Biochemist: A glutamate sits right beside a hydrophobic stretch of helix at this site on NIF3, the NGG1p interacting factor from the Cyanobacteriota/Melainabacteria group. Our binder is an antibody Fv, with its heavy chain (HC) and light chain (LC) each numbered sequentially.

Target: MTKQRNYKLVVFVPQSHLELVRIALCKAGAGQIGKKYDNCTFMSPGIGTFQPLKGVKPFLGRQGKIERVGEARLETIVPANKIKKIIAAMKKVHPYEEAAYDVYKLENY

Starting Fv: VH: QVQLQQSGAELVRPGTSVKMSCKAAGYKFAVYSMGWIKQRPGHGLEWIGDIQAVNGRTNYNEKFKVKATLTADTSSVTAYMQLSSLTSEDSAIYYCTRALYRFSEYWGQGTLVTVSA VL: DIVMTQSPSSLAMSVGQKVTLSCKSSQSLQIGDVDINALAWYQQKPGQSPKMLVYFAENRFSGVPDRFIGSGSGTDFTLTISSVQAEDLADYFCQQGLKRPLTFGAGTKLELK

In silico complex, binder last:
């Protein structure tokens, strides 16, 4: 029988929305370690950069100009059977239409 | 420890300008937005606006858009608010705040501005 | 603008009593279609700056005693002080963060008998 697979979800989120996104992820089932710990996340504050290209109506910044924004790298563990629900919850509260996030498969040791 | 240390009280005449400061410590200043709140006795709390320290982007309450100018200097770790064309309506305590979402997580001690003829 | 209405305007209580403060918004403060509300509560003691007690309606800020309990959703919110202490003499404000301009209630003054 195959053990429940977990993913590492990493979301890059403006500092203004960090706590909102954290709460939304965890309410949707992220950050559970076994059946003993809940709301398990890690956050690293930093400065994000991006440059909107021509033809884009940016939420933040100006076309063709490199923007700097205070943000965090927010990471958490996610059960595979909830990843789609959790990503959907994140997107509902993330301030950018094109949220930056990565999903990594985790090994079971 | 997050600390927001505001500049001292100001006694100024109508029609002049005043610029107050908010020096931050204990956190990565560039990562956070700084908000500004006005408090007059009997008038409660009014949100003036906020500024993102890293890029200088601002949001203003339309009521204060001509009155207030927000700036930030990451090298001195200080946010500023300038009030122009002062009237007696501008006599108040002004707070700087560090934002959490759109809430005021940490508050400075306040700068009292008194506009007197 | 979203109007924030607090009640009562003032309240006198004895140490140990339960206090419930009301805050109502003119529009729902729910963020998107998730169960998270853009409301914060602040305490301002005489002669001091305000400080945050509760954010997103129900989350107690770091260092805030367990007796402070935020609840509510949509347009109706409460701050409950389960057993009032002498140091809780203060003004209490709610604030919405859903739409700019950010707006505050007029406050509730808590007095101790």
């Amino acid at each position: 029988m195959t053990k429940q697979r977990n993913y590492k979800l990493v979301v890059f989120v403006p500092q203004s929305h960090l706590e909102l996104v954290r709460i939304a992820l965890c309410k949707a089932g992220a950050g559970q370690i076994g059946k003993k710990y809940d709301n398990c996340t890690f956050m690293s504050p930093g400065i994000g950069t991006f440059q909107p290209l021509k033809g884009v109506k940016p939420f933040l910044g100006r076309q063709g100009k490199i923007e700097r924004v205070g943000e965090a790298r927010l990471e958490t563990i996610v059960p595979a059977n909830k990843i789609k629900k959790i990503i959907a919850a994140m997107k509902k509260v993330h301030p950018y239409e094109e949220a930056a996030y990565d999903v990594y498969k985790l090994e079971n040791y | 420890q997050v600390q927001l240390q505001q500049s001292g009280a100001e006694l100024v005449r109508p029609g002049t300008s005043v610029k107050m400061s908010c020096k931050a410590a204990g956190y990565k200043f560039a990562v956070y937005s700084m908000g500004w709140i006005k408090q007059r006795p009997g008038h409660g709390l009014e949100w003036i606006g906020d500024i993102q320290a890293v890029n200088g982007r601002t949001n203003y309450n339309e009521k204060f858009k001509v009155k207030a100018t927000l700036t930030a200097d990451t090298s001195s770790v200080t946010a500023y608010m300038q009030l122009s064309s002062l009237t007696s309506e501008d006599s108040a305590i002004y707070y700087c705040t560090r934002a959490l979402y759109r809430f005021s997580e940490y508050w400075g001690q306040g700068t009292l501005v008194t506009v007197s003829a | 603008d979203i109007v924030m209405t607090q009640s009562p305007s003032s309240l006198a209580m004895s140490v140990g009593q339960k206090v419930t403060l009301s805050c109502k918004s003119s529009q729902s403060l729910q963020i998107g279609d998730v169960d998270i509300n853009a409301l914060a509560w602040y305490q301002q003691k005489p002669g001091q700056s305000p400080k945050m007690l509760v954010y997103f309606a129900e989350n107690r800020f770091s260092g805030v005693p367990d007796r402070f309990i935020g609840s509510g959703s949509g347009t109706d919110f409460t701050l409950t002080i389960s057993s009032v202490q002498a140091e809780d003499l203060a003004d209490y404000f709610c604030q919405q963060g859903l739409k700019r301009p950010l707006t505050f209630g007029a406050g509730t003054k808590l007095e101790l008998k």

Structural biologist: That glutamate is E19, and L20, I23 and A24 continue the helix. The site also takes in nearby strands and loops. Every structure and change in binding here is a prediction, with no measurement behind it. Residues without HC or LC belong to the target, and each mutant is compared with the parent, the best design so far.

Biochemist: HC N55 hydrogen-bonds to the R68 backbone, and LC Y55 to E19. What about HC N55I with LC Y55R?

Structural biologist: Predicted affinity falls sharply. The arginine forms a salt bridge with E19, but the isoleucine has no stable contact, and neighboring HC V54 lets go of R68 and V69. Losing the asparagine's amide may loosen that loop, though either edit could be costly.

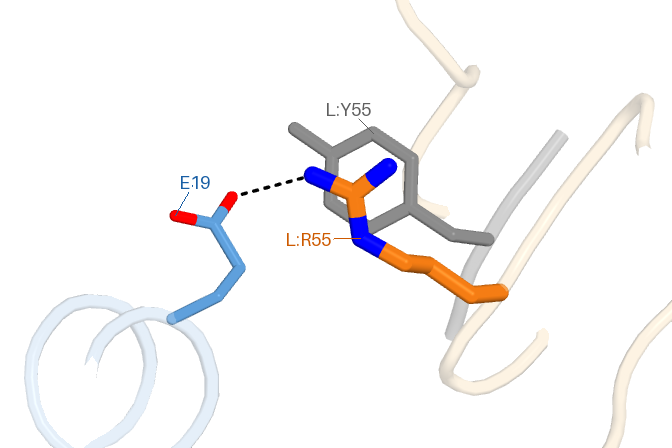
LC Y55R beside E19, with the old side chain gray, the new one orange and target residues blue. The close-ups each come from a single predicted structure, whose polar contacts are dashed; the description keeps to bonds found in a majority of the models.

Biochemist: And HC N55S with LC F56L, whose phenylalanine lies across E19, L20 and I23?

Structural biologist: The predicted effect is negative. Serine seems too short to keep the R68 bond, and leucine reaches only L20, probably covering less helix than the flat ring.

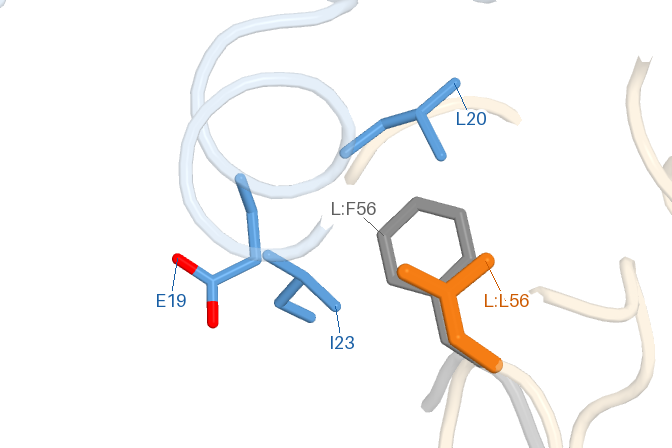
LC F56L with E19, L20 and I23.

Biochemist: HC Y101 bonds backbone to backbone with S16 and rests against H17 and L20. LC I31 also meets L20. How do HC Y101I and LC I31L fare?

Structural biologist: They are expected to hurt badly. The complex cannot be placed with confidence, so there are no new contacts to interpret.

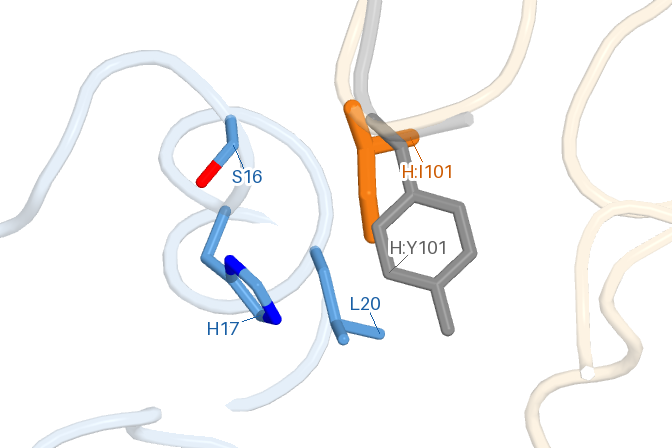
HC Y101I with S16, H17 and L20.

Biochemist: HC R57 touches L60, while HC A99 only grazes Q15. What do HC R57Y and HC A99L do?

Structural biologist: Predicted affinity rises, and this mutant becomes the parent. The tyrosine spreads over L60, G61 and E67 and hydrogen-bonds to E67, while HC L99 gains a backbone hydrogen bond to Q15. A broad ring with a polar tip plausibly suits that mixed surface, and leucine may settle its own loop, but I cannot divide the credit.

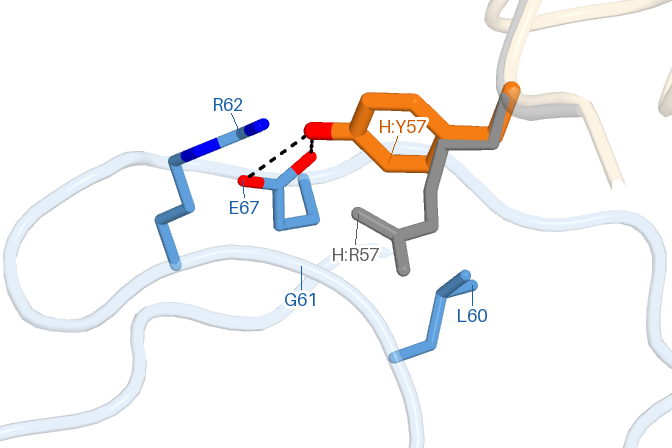
HC R57Y with L60, G61, R62 and E67.

Biochemist: Then HC Y57W and LC Y55L, replacing the tyrosines bonded to E67 and E19?

Structural biologist: That pair is expected to hurt. Tryptophan covers the same residues without the E67 bond, and leucine hardly reaches E19. HC Q52 gains a bond to the G70 backbone, but HC L99 loses its bond to Q15. Both glutamates may prefer a tyrosine hydroxyl.

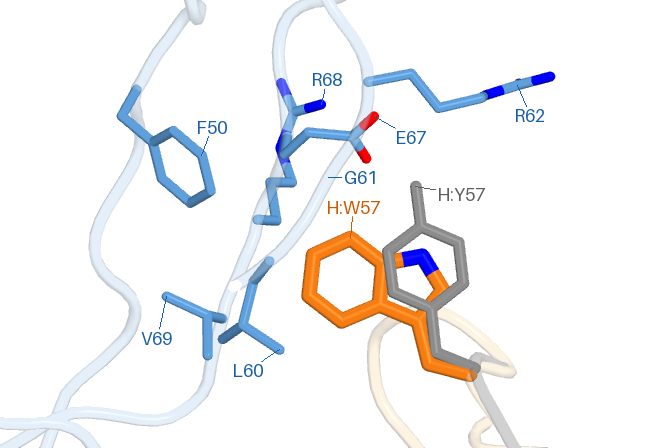
HC Y57W among F50, L60, G61, R62, E67, R68 and V69.

Biochemist: HC K28 leans on P45, and LC N59 just brushes I23. What of HC K28L with LC N59Y?

Structural biologist: The predicted effect is positive, so both edits join the parent. Leucine keeps the P45 contact, and tyrosine now sits firmly against I23. Both target residues are nonpolar, so more hydrophobic partners make sense, although either edit might supply the gain.

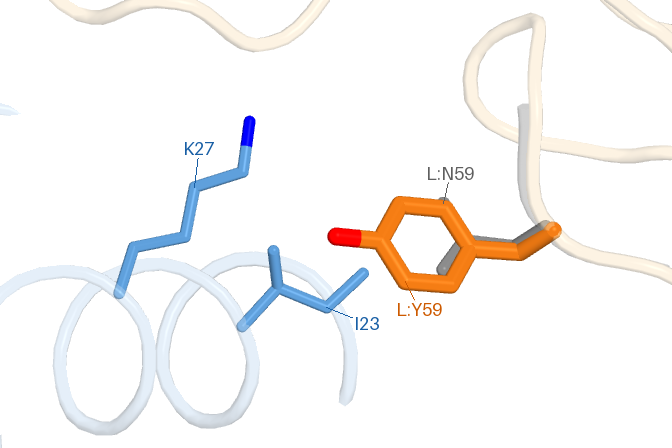
LC N59Y with I23 and K27.

Biochemist: Suppose HC Y57H and HC Y101L replace the rings on the L60 patch and beside H17 and L20.

Structural biologist: Predicted affinity falls a long way. Histidine retains only L60. Leucine keeps the S16 backbone bond and touches S16 and H17, but misses L20. Both replacements are smaller and probably leave surface uncovered.

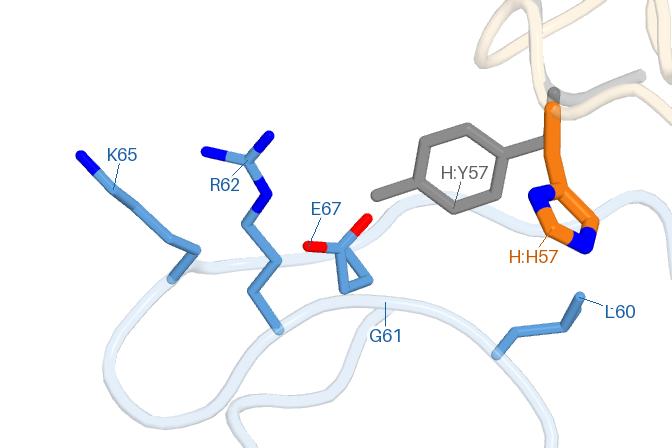
HC Y57H with L60, G61, R62, K65 and E67.

Biochemist: What about HC Y57D with LC Y55L, again changing the partners of E67 and E19?

Structural biologist: The predicted effect is strongly negative. Aspartate finds no lasting contact, and leucine again only skims E19. The loss exceeds that of the tryptophan mutant with the same LC edit, albeit from a different parent. That suggests a short acid is a poor neighbor for E67.

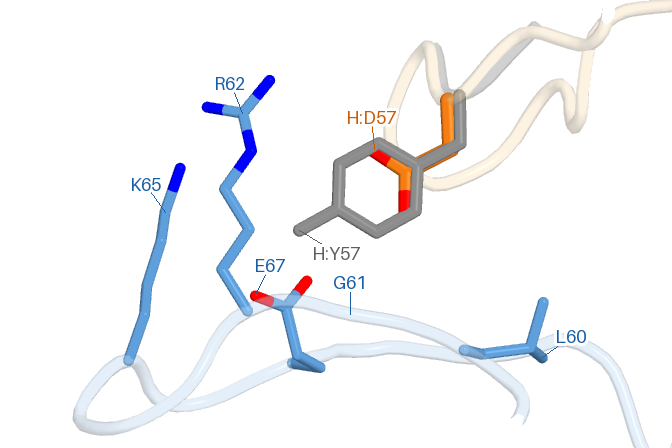
HC Y57D with L60, G61, R62, K65 and E67.

Biochemist: LC F61 and LC L98 have no regular contact with the target. What happens with LC F61H and LC L98I?

Structural biologist: Predicted affinity is essentially unchanged, and the parent stays. Neither new side chain engages the target, which probably explains it.

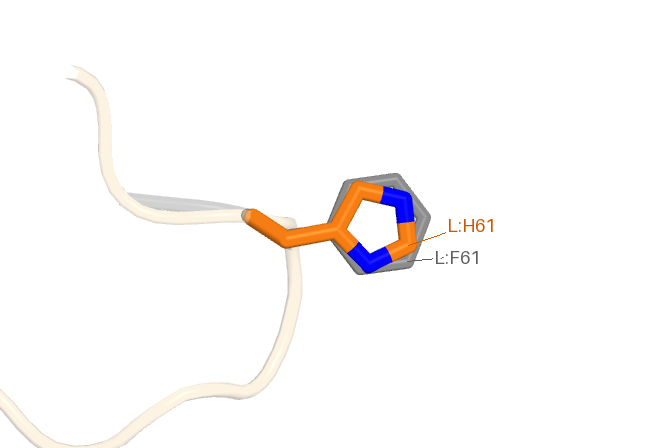
LC F61H, with no target residue close enough to draw.

Biochemist: HC Y32 lies against Q15, and HC L100 against E19. How about HC Y32H with HC L100Y?

Structural biologist: They are expected to hurt a great deal. Yet each keeps its partner and adds a hydrogen bond to it, while HC L99 loses its bond to Q15. The contacts don't readily explain so large a drop. Extra hydrogen bonds need not pay, since polar groups must shed water to form them.

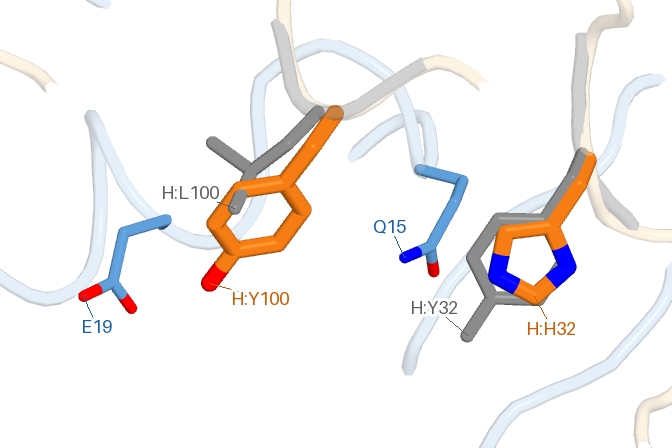
HC L100Y and HC Y32H with Q15 and E19.

Biochemist: LC D33 has a salt bridge to K92 in the parent. What if LC D33N accompanies HC Y101F, at the ring beside H17 and L20?

Structural biologist: The predicted effect is neutral, and neither edit is kept. Phenylalanine preserves the tyrosine's contacts, including the S16 bond, so the hydroxyl looks dispensable. Asparagine scarcely meets K92, suggesting that the salt bridge contributes little.

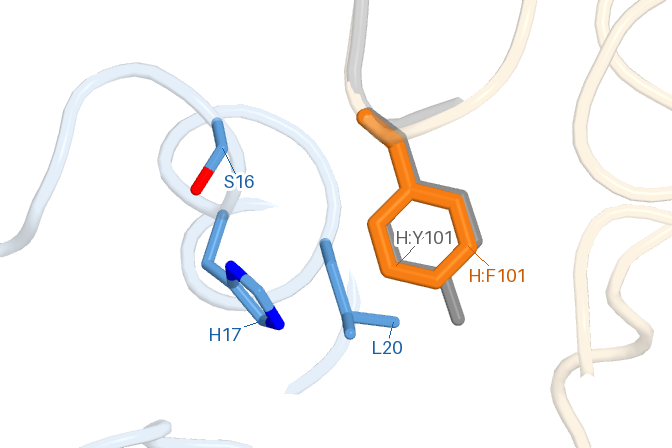
HC Y101F with S16, H17 and L20.

Biochemist: And HC Y32R with LC F56L, changing the ring on Q15 and the one spanning E19, L20 and I23?

Structural biologist: Here predicted affinity falls. Arginine still touches Q15, but leucine again holds only L20, and contacts with P45 and V93 slip elsewhere. Both mutants containing LC F56L fare worse, which hints that the ring matters without isolating it.

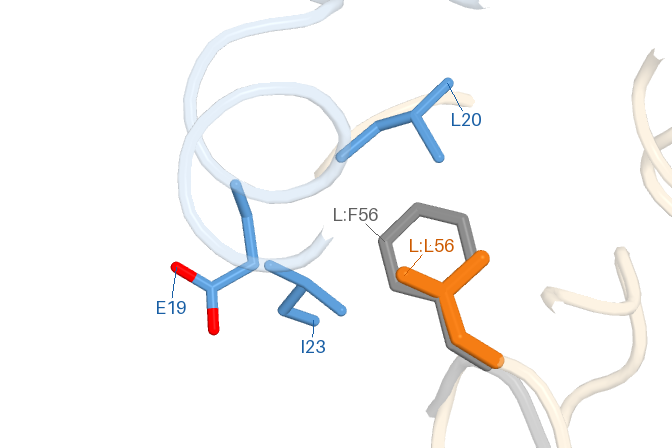
LC F56L against E19, L20 and I23.

Biochemist: What does HC L100M do at the E19 contact, together with LC F61H away from the interface?

Structural biologist: No real change is predicted, so the parent stands. Methionine lies against E19 as leucine does, and histidine stays clear of the target. A flexible nonpolar chain of similar size seems to serve equally well.

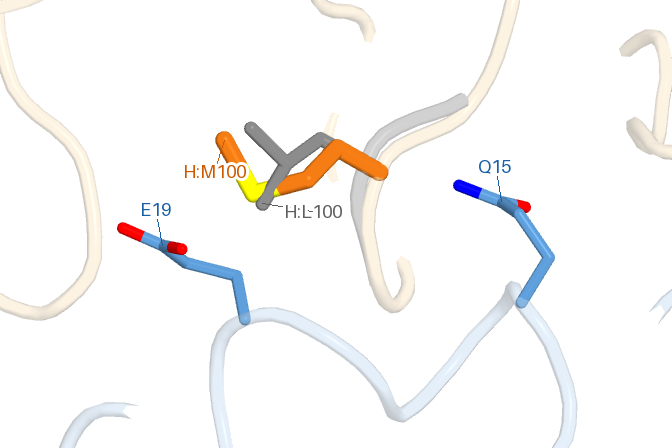
HC L100M with Q15 and E19.

Biochemist: How does HC Y32M, at the Q15 contact, combine with HC Y101F beside H17 and L20?

Structural biologist: The combination is expected to hurt. Both keep their partners, but HC V31 leaves P45 and HC L99 loses its Q15 bond. Since HC Y101F is tolerated in another mutant, HC Y32M is the likelier cause. Those same contacts vanish with HC Y32R, so the tyrosine may brace the surrounding loops.

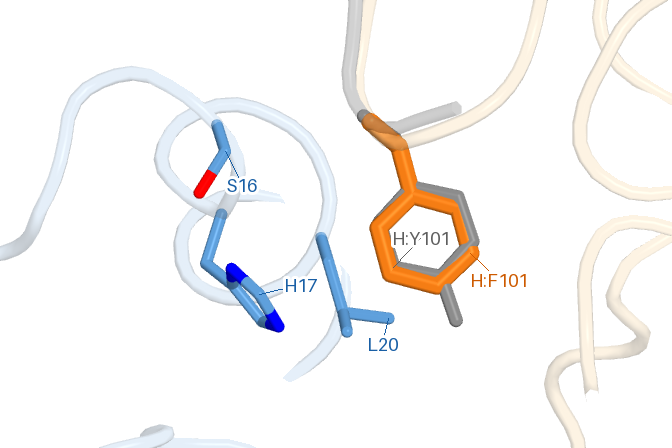
HC Y101F next to S16, H17 and L20.

Biochemist: HC V31 nestles among Q15, P45, G46 and G70, and LC Y59 covers I23. What about HC V31T and LC Y59S?

Structural biologist: For those, the predicted effect is negative. Threonine keeps only G70, and serine hardly reaches I23. Each puts a small polar group where a hydrophobic surface makes contact, which probably weakens the packing.

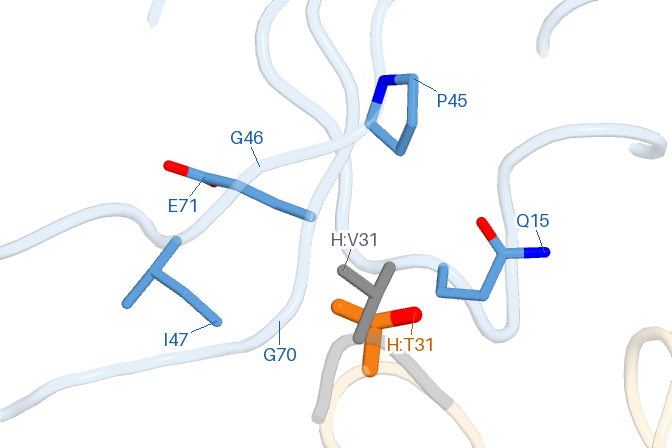
HC V31T with Q15, P45, G46, I47, G70 and E71.

Biochemist: LC I36 sits on L20, I23 and A24. What if LC I36E comes with HC Y101I, replacing the ring by H17 and L20?

Structural biologist: Predicted affinity drops steeply. Glutamate gains a salt bridge to K27 but gives up I23 and A24. Isoleucine shifts to S16 and E19, without the backbone bond. A charge on the hydrophobic patch is probably costly, and every aliphatic replacement of HC Y101 appears in a mutant with a large predicted loss.

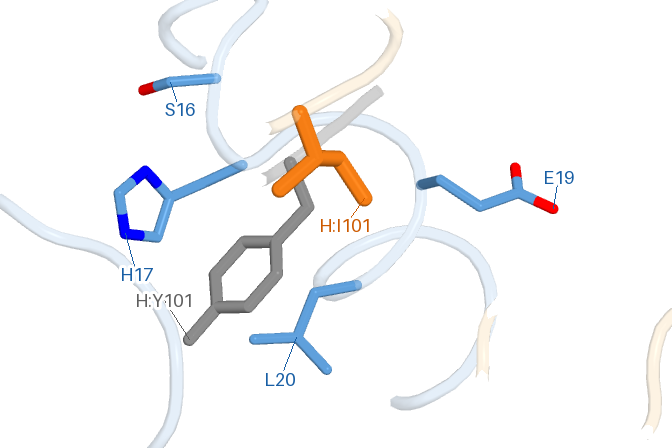
HC Y101I with S16, H17, E19 and L20.

Biochemist: And HC L28F, at the P45 contact, with HC Y57V, at the tyrosine spanning L60, G61 and E67?

Structural biologist: They are expected to hurt. Phenylalanine still meets P45, whereas valine reaches only L60. The lost coverage and E67 bond seem the likelier cause.

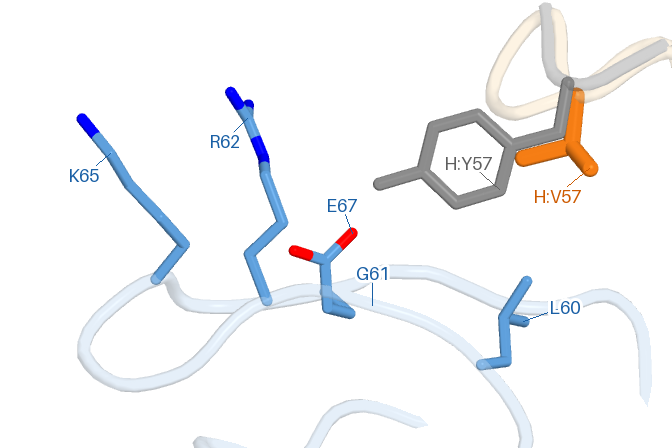
HC Y57V with L60, G61, R62, K65 and E67.

Biochemist: Which design comes out best overall?

Structural biologist: The parent carrying HC K28L, HC R57Y, HC A99L and LC N59Y. Its interface is modelled with confidence, and its predicted affinity is higher than at the start.

Final Fv: VH: QVQLQQSGAELVRPGTSVKMSCKAAGYLFAVYSMGWIKQRPGHGLEWIGDIQAVNGYTNYNEKFKVKATLTADTSSVTAYMQLSSLTSEDSAIYYCTRLLYRFSEYWGQGTLVTVSA VL: DIVMTQSPSSLAMSVGQKVTLSCKSSQSLQIGDVDINALAWYQQKPGQSPKMLVYFAEYRFSGVPDRFIGSGSGTDFTLTISSVQAEDLADYFCQQGLKRPLTFGAGTKLELK

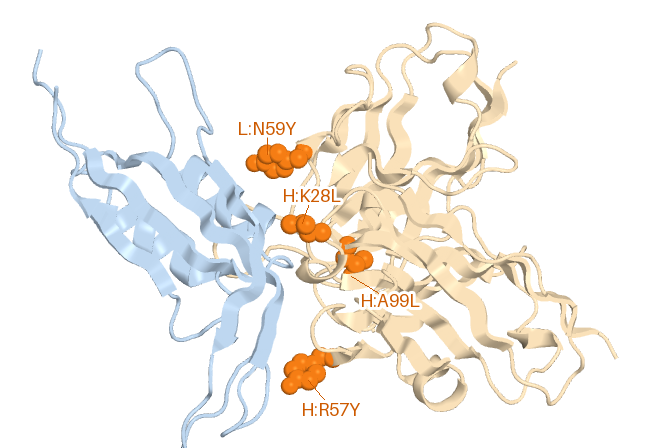
The final complex, with the target pale blue, the binder pale orange and side chains changed from the start as orange spheres.

Biochemist: So what does this target want from a binder?

Structural biologist: The predictions favor hydrophobic cover for L20, I23 and A24, from LC I36 and the rings of LC F56 and LC Y59. They favor tyrosine or phenylalanine at HC 101, against H17 and L20, with the backbone bonded to S16. Tyrosines at HC 57 and LC 55 offer E67 and E19 both a ring and a hydroxyl, and HC N55 supplies an amide for the R68 backbone. Around Q15 and P45, they favor HC Y32 with nonpolar HC L28, HC V31 and HC L99, while HC 100 accepts leucine or methionine. LC 33, LC 61 and LC 98 tolerate the edits tried.

Because the edits come in pairs, these single-position preferences are inferences. The predictions argue against shrinking the interface rings, putting an acid beside E67 or on the hydrophobic patch, and trading broad packing for a new salt bridge.